User: The target is a post-transcriptional regulator from Vagococcus carniphilus.

Target sequence: MTKISRTKRWLLKSVVKDWLNNLASNGYQGVTENDVWEYLCEYRWKKSSPETIALIKEDIEKMTPNEFFDYQQMKAMMTNDCQNIDDLM

Starting antibody Fv, numbered sequentially along each chain: VH: EVQLVESGGNLVQPGGSLRLSCEVSGFTFSSIMMSWVRQAPGQGLEWLSIIILGRFKVYAESVKDRFTISRPDSKNTLYLQMNSLRAEDTGTYFCARKGISTSYRHYVWGQGTTVTVSS VL: DIQMTQSPSSLSASVGDRVTITCQASQDISNKLNWYQQKPGKAPKLLIYGASNLHTGVSSKFSGSGSGTHFTLTISSLQPEDIATYYCQQSRTYPISFGGGTKVEIK

Computed backbone of the complex, before any changes:
Amino acid sequence: MTKISRTKRWLLKSVVKDWLNNLASNGYQGVTENDVWEYLCEYRWKKSSPETIALIKEDIEKMTPNEFFDYQQMKAMMTNDCQNIDDLM
Amino acid sequence: EVQLVESGGNLVQPGGSLRLSCEVSGFTFSSIMMSWVRQAPGQGLEWLSIIILGRFKVYAESVKDRFTISRPDSKNTLYLQMNSLRAEDTGTYFCARKGISTSYRHYVWGQGTTVTVSS
Amino acid sequence: DIQMTQSPSSLSASVGDRVTITCQASQDISNKLNWYQQKPGKAPKLLIYGASNLHTGVSSKFSGSGSGTHFTLTISSLQPEDIATYYCQQSRTYPISFGGGTKVEIK
């Protein structure tokens, strides 16, 4: 599980901002750039990431809000706030 | 065991504001996902908003510029701040605990609180 | 956004009848569909989740089926306590949407 380099994050910053702006325009609130990078590095690209900047941009543009929020909810249920295992079933 | 109780419903004039509350008991509030749903008299259910993990918020298009969902960290209370109220906002407002999109075991509703927007 | 079309809007049936209510989604929602029962003056009650899974404590006379865009709720033998309005609800994506409801009455 490799973190995205500071240089790559800098180059891709506008793509992530565009994704967030589109999210906000569709009524979603409270999502930060760091939330997106956490999701990408800790989950979406955990096993493998796209090899080029162009492929990374394309993958970010394909992300759906549902994929992102499913991760956030699952992480919260698994890490410290699961009060009943039945909520995961 | 888990109970949700809404309050704050009232008669209000068009253009006015109202804050609804939902008290949560029998469950640790910090981990739950909470939503608001309304029902106009004699009509169906309309989803309004959800707060996820106390921080992520999503709104229905019909209310996104007028309503605000919030959950203060230190309280077992969910709020819906409603501004610029219109006659079509009249109805019963329910709070509900929602499961995750891939699992949906416990979905608990409160009894509702009634909002009337009329001159 | 996903539109949910529920039919019929109302029905009247005899005690003991098998009742079927349908729900159609405007796009594929896989199995992410719930069914609710709402009696007059009460909050909705979850009957079926994930299209076909019976919620804990719900009578086995209720059953759900379907996937993709077409879904059904069946009441195997209608009884007076089943007089209610039934709603489908997609749980695939935000914004969440409900069907228009089916009011079920006894003849």

All structures and effects discussed here are a model's predictions, and none has been verified by measurement. What happens with H:K57N/H:I100S?

Reply: Predicted affinity decreases. In the parent sequence, H:Lys57 pairs backbones with the target's Gln29, and H:Ile100 rests against the target's Gln73 (target residues carry no prefix). The variant cannot be placed reliably, so the cause is unclear.

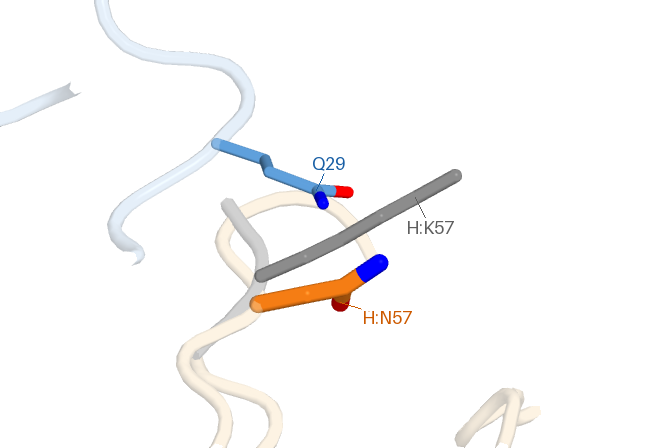
H:K57N near Gln29, with the old side chain gray, the new one orange and target residues blue. These views use one predicted model apiece and draw its polar contacts as dashes; the description keeps to bonds found in a majority of the models.

User: What about H:R55H/H:F56G?

Reply: Predicted affinity drops sharply, and no dependable pose emerges. H:Arg55 normally forms a salt bridge with Asp35, while H:Phe56 nestles among Gly30, Val31, Asp35, Phe69 and Gln72. Giving up both charge and ring probably strips this patch of its grip.

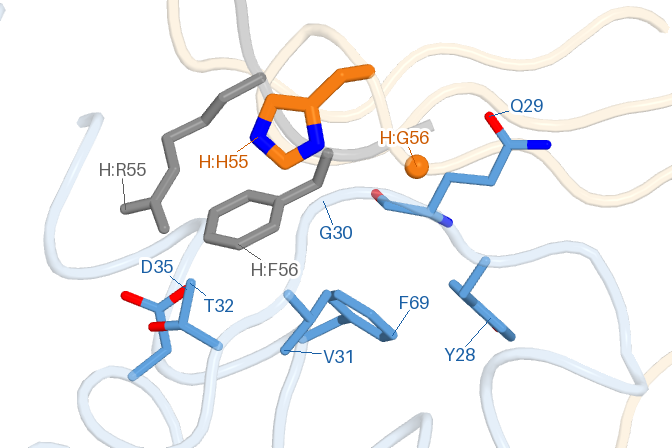
H:R55H/H:F56G near Gly30, Val31, Asp35 and Phe69.

User: And H:F27Q/H:S31K?

Reply: It performs about the same in silico, so the parent sequence stays. H:Gln27 sits closer against Asp87, and H:Lys31 exchanges Asp81 for Thr79, Asn80 and Gln83. The pose shifts and H:Ser101 loses its hydrogen bond to Asp70, so gains and losses may cancel.

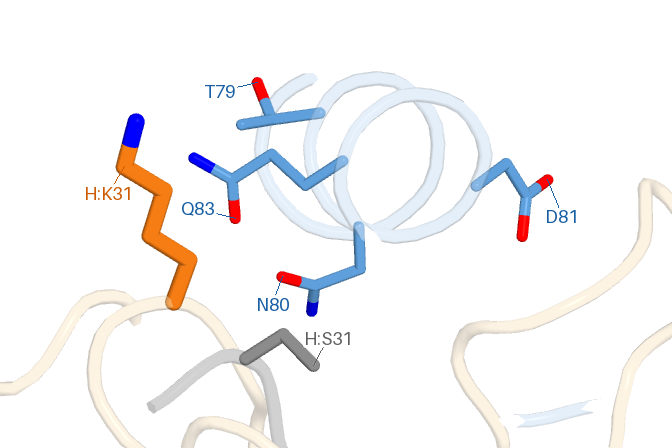
H:S31K beside Thr79, Asn80, Asp81 and Gln83.

User: How does H:V58I/H:I100V fare?

Reply: Predicted affinity increases, making this the parent sequence. H:Ile58 keeps valine's contact with Tyr28 and also reaches Phe69, while H:Val100 leaves Gln73 and only grazes Asp87. Extra hydrocarbon against two aromatic rings plausibly helps, but the pose also moves, and neither substitution is tested alone.

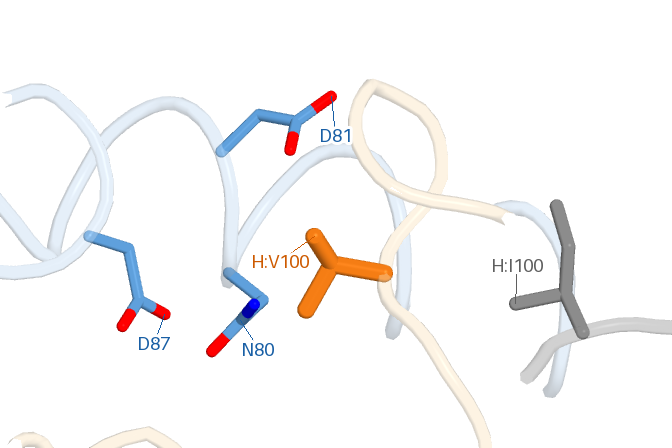
H:I100V near Asn80, Asp81 and Asp87, with the old binder laid onto the new pose.

User: What does H:S30D/H:F56Y do?

Reply: Predicted affinity is essentially unchanged. H:Tyr56 retains phenylalanine's contacts, adds Phe68 and hydrogen-bonds to Asp35 in a shifted pose, while H:Asp30 stays peripheral. The added contacts bring no net gain, and the pair is not kept.

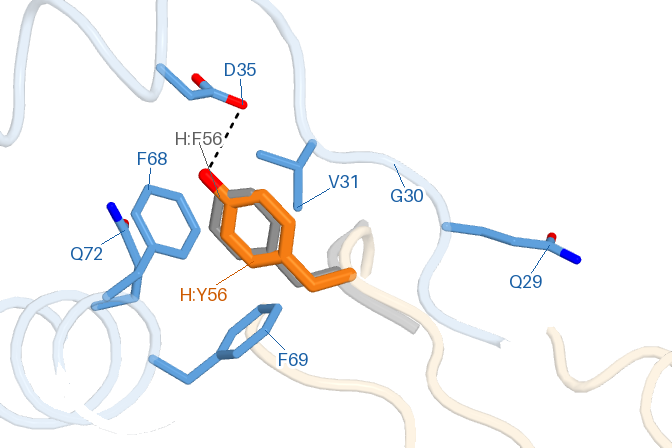
H:F56Y among Val31, Asp35, Phe68, Phe69 and Gln72.

User: Suppose the step is H:L53F/H:F56Y.

Reply: This outperforms the parent sequence in silico and replaces it. H:Phe53 spans Gln72 and Ala76, where leucine now meets only Ala76, and H:Tyr56 hydrogen-bonds to both Asp35 and Gln72. Since tyrosine brought no gain alongside H:S30D, the benefit may come from H:Phe53 or from both rings meeting Gln72.

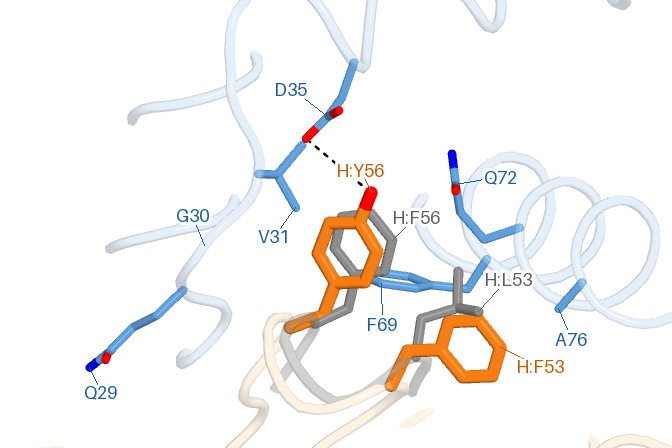
H:L53F/H:F56Y around Asp35, Phe69, Gln72 and Ala76.

User: What comes of H:F27V/L:P95K?

Reply: Predicted affinity rises, and both substitutions carry forward. H:Val27 gives up only a faint contact with Gln83. Where proline made no lasting contact, L:Lys95 lies against Tyr28 and hydrogen-bonds to the Asn26 backbone, as suits a long chain with a charged tip. H:Arg105 also gains a salt bridge to Asp70, so the credit may be shared.

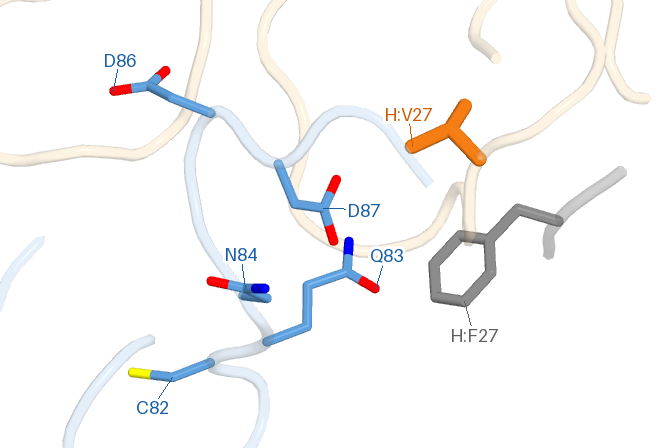
H:F27V near Gln83, Asn84 and Asp87.

User: How about H:S31R/H:Y56Q/H:R97S/L:K95N?

Reply: It underperforms in silico. H:Gln56 keeps only Phe69 of tyrosine's partners, L:Asn95 loses the bond to Asn26, and H:Ser97 drops a marginal contact with Asp87. H:Arg31 reaches Asn80 in the shifted pose, apparently too little to compensate.

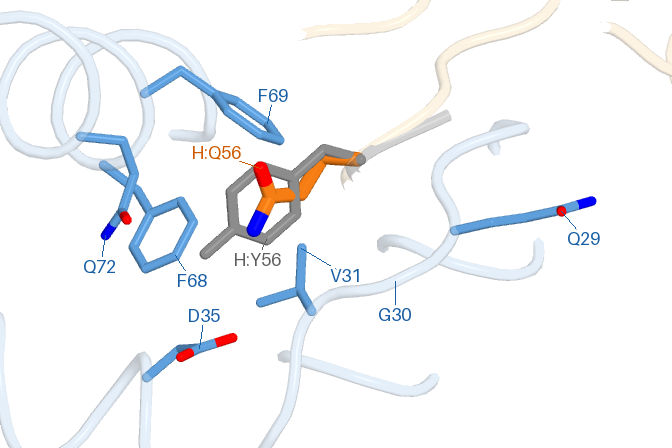
H:Y56Q among Val31, Asp35, Phe69 and Gln72.

User: And H:I58E/L:T93Q?

Reply: Predicted affinity falls steeply, with no trustworthy pose. H:Ile58 lies against Tyr28 and Phe69, whereas L:Thr93 merely brushes Asn66. Putting a charge against those aromatic rings is the likelier culprit.

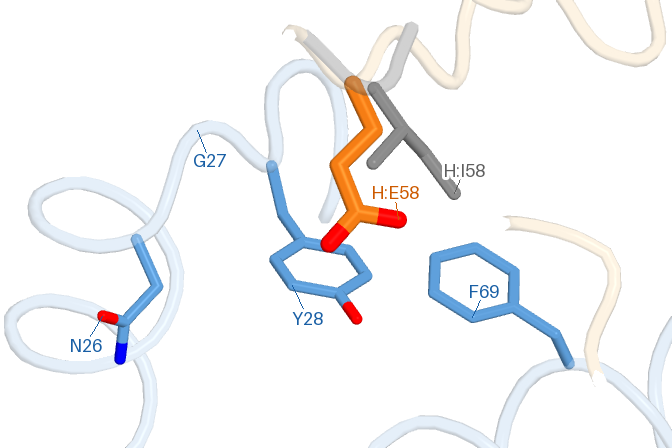
H:I58E near Tyr28 and Phe69, with the variant laid onto the earlier design's pose.

User: What is the effect of H:T28V/H:I58L?

Reply: The result is a large decrease in predicted affinity. H:Val28 loses just a slight contact with Gln83. H:Leu58 keeps Tyr28 but trades Phe69 for Gly27, and H:Met33 loses Gln73. Valine and isoleucine both serve at H:58, so branching next to the backbone may matter more than hydrophobicity alone.

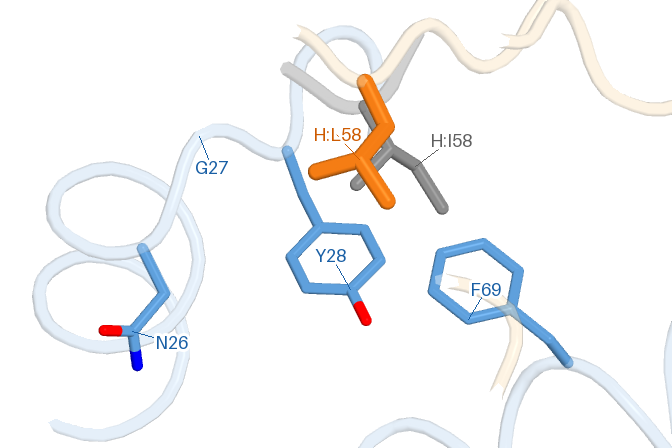
H:I58L beside Gly27, Tyr28 and Phe69.

User: What follows from H:Y56N/H:K57T?

Reply: The variant underperforms badly in silico. H:Thr57 preserves the backbone bond to Gln29, but H:Asn56 touches only Phe69 and loses tyrosine's hydrogen bonds. H:Phe53 also parts from Gln72, and H:Ile58 from Phe69, suggesting that the ring supports its neighbors.

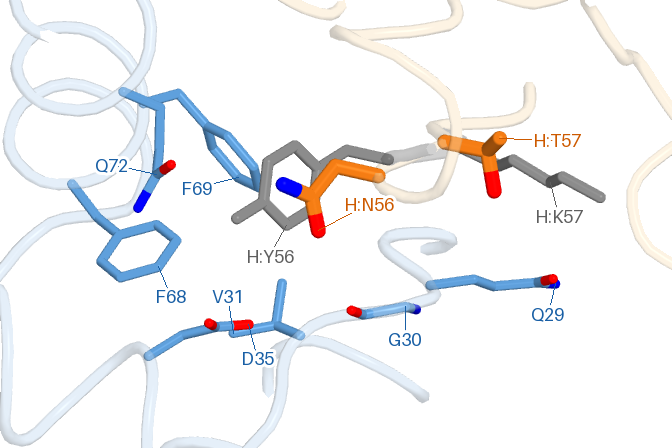
H:Y56N/H:K57T near Gln29, Asp35, Phe69 and Gln72.

User: How does H:I32P/H:F53L/H:K57R/H:S101Y compare?

Reply: Predicted affinity increases, giving a new parent sequence. Unlike serine, H:Tyr101 engages the target, lying against Met74 and making a backbone hydrogen bond with Gln73. H:Arg57 adds packing against Gln29 to the backbone pairing, H:Leu53 holds Gln72 and Ala76, and H:Pro32 skims Asn84 and Asp87. The pose shifts and H:Arg105 loses Asp70. The larger side chains may be what helps, though none is isolated.

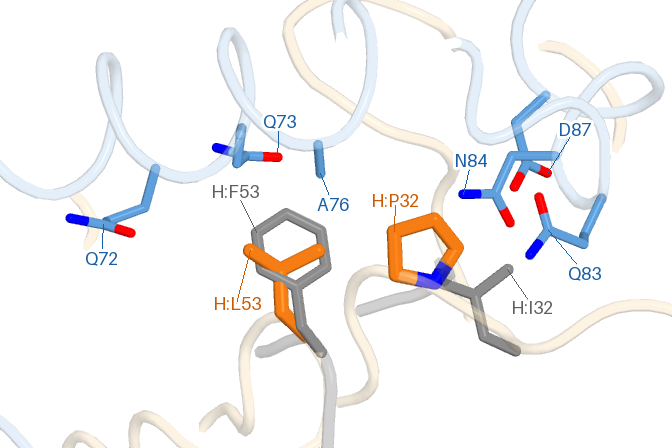
H:I32P/H:F53L near Gln72, Ala76, Asn84 and Asp87.

User: What about H:S30D/H:H106F?

Reply: The two sequences are about level in silico, so the parent stays. H:Asp30 grazes Gln83, and H:Phe106 loses histidine's fleeting contact with Asp86. H:Tyr107 picks up Asp86 and Asp87, perhaps offsetting the lost bond between H:Tyr101 and Gln73.

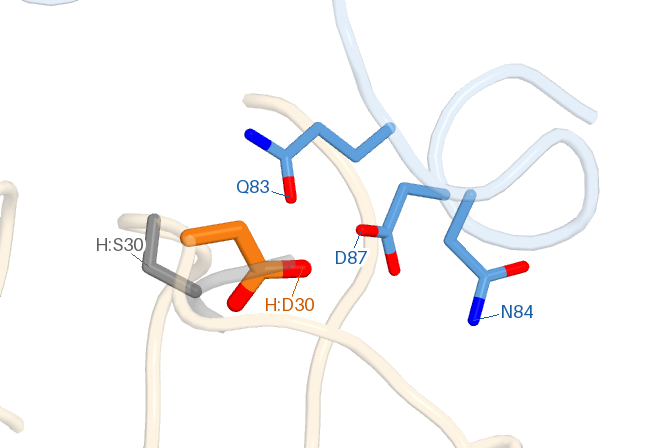
H:S30D near Gln83, Asn84 and Asp87.

User: And H:R55K/L:N53S?

Reply: Predicted affinity holds steady, and the pair is not adopted. H:Lys55 preserves the salt bridge with Asp35, suggesting that either positive side chain serves. Neither residue at L:53 makes lasting contact.

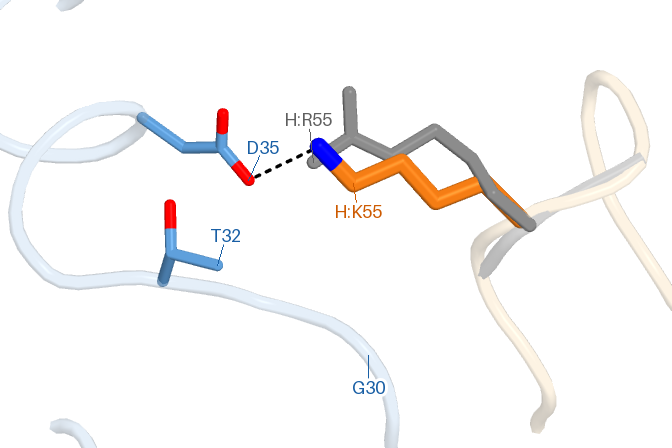
H:R55K beside Gly30, Thr32 and Asp35.

User: What does H:M33A/H:Y104I do?

Reply: It lowers predicted affinity. Methionine at H:33 rests against Gln73, which alanine scarcely reaches, and H:104 stays off the target either way. H:Tyr101 also loses its bond to Gln73, so weaker support around that residue is a plausible cause.

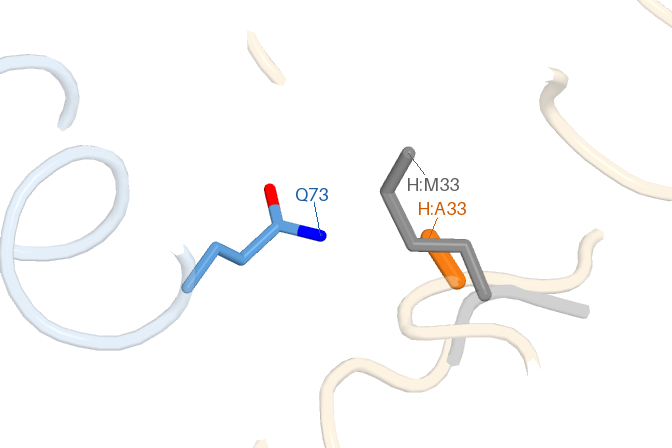
H:M33A beside Gln73.

User: How does H:S30A/H:Y56R/H:G99K/L:R92T fare?

Reply: Predicted affinity decreases greatly. H:Arg56 forms a salt bridge with Asp35 and keeps Phe69 and Gln72, but abandons Gly30, Val31 and Phe68. H:Ala30 stays clear, H:Lys99 brushes Met89, and L:Thr92 keeps the backbone bond to Asn66. H:Tyr101 and L:Tyr94 both lose their bonds to Gln73. Charge seems a poor replacement for the ring, though the other substitutions may contribute.

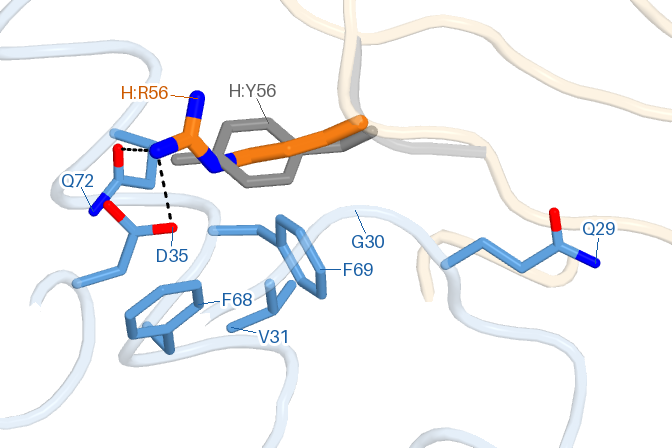
H:Y56R among Val31, Asp35, Phe68, Phe69 and Gln72.

User: What happens with H:R55K/L:H55Q?

Reply: There is no clear change in predicted affinity, and the parent sequence stands. H:Lys55 again pairs with Asp35, and L:55 makes no steady contact before or after. H:Tyr101 trades its bond to Gln73 for contact with Met77.

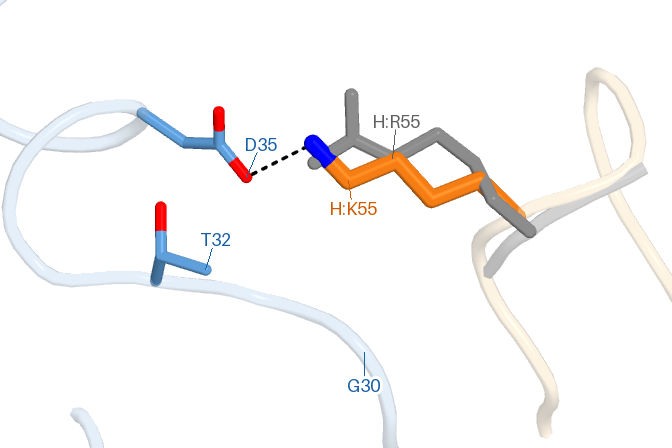
H:R55K near Thr32 and Asp35.

User: Which design is best overall, and what does this target want?

Reply: The design from the H:I32P/H:F53L/H:K57R/H:S101Y step is best. It far outperforms the start in silico and has a confidently modelled interface. Its net substitutions are H:F27V/H:I32P/H:F56Y/H:K57R/H:V58I/H:I100V/H:S101Y/L:P95K.

Final sequence: VH: EVQLVESGGNLVQPGGSLRLSCEVSGVTFSSPMMSWVRQAPGQGLEWLSIIILGRYRIYAESVKDRFTISRPDSKNTLYLQMNSLRAEDTGTYFCARKGVYTSYRHYVWGQGTTVTVSS VL: DIQMTQSPSSLSASVGDRVTITCQASQDISNKLNWYQQKPGKAPKLLIYGASNLHTGVSSKFSGSGSGTHFTLTISSLQPEDIATYYCQQSRTYKISFGGGTKVEIK

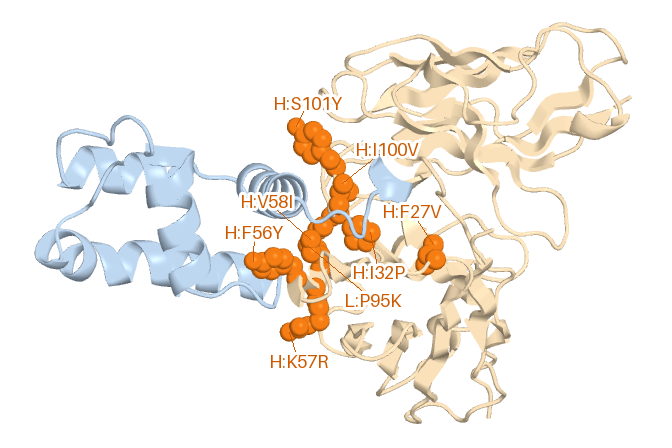
The whole final complex, with the target pale blue, the binder pale orange and side chains that differ from the start as orange spheres.

The predictions favor an interface centered on CDR-H2. H:56 wants an aromatic ring against Gly30, Val31, Phe69 and Gln72, with tyrosine adding hydrogen bonds to Asp35 and Gln72. H:55 suits arginine or lysine opposite Asp35, H:58 suits isoleucine against Tyr28 and Phe69, and H:53 accepts leucine or phenylalanine by Ala76. The backbones of H:57 and H:59 pair with Gln29 and Gly27.

Around that core, the favored design keeps H:Met33 against Gln73, H:Tyr101 against Met74 and L:Lys95 by Asn26 and Tyr28. Peripheral sites such as H:30, L:53 and L:55 appear to offer little. The predictions argue against nonaromatic residues at H:56, glutamate or leucine at H:58 and alanine at H:33, although each was tested only alongside other substitutions.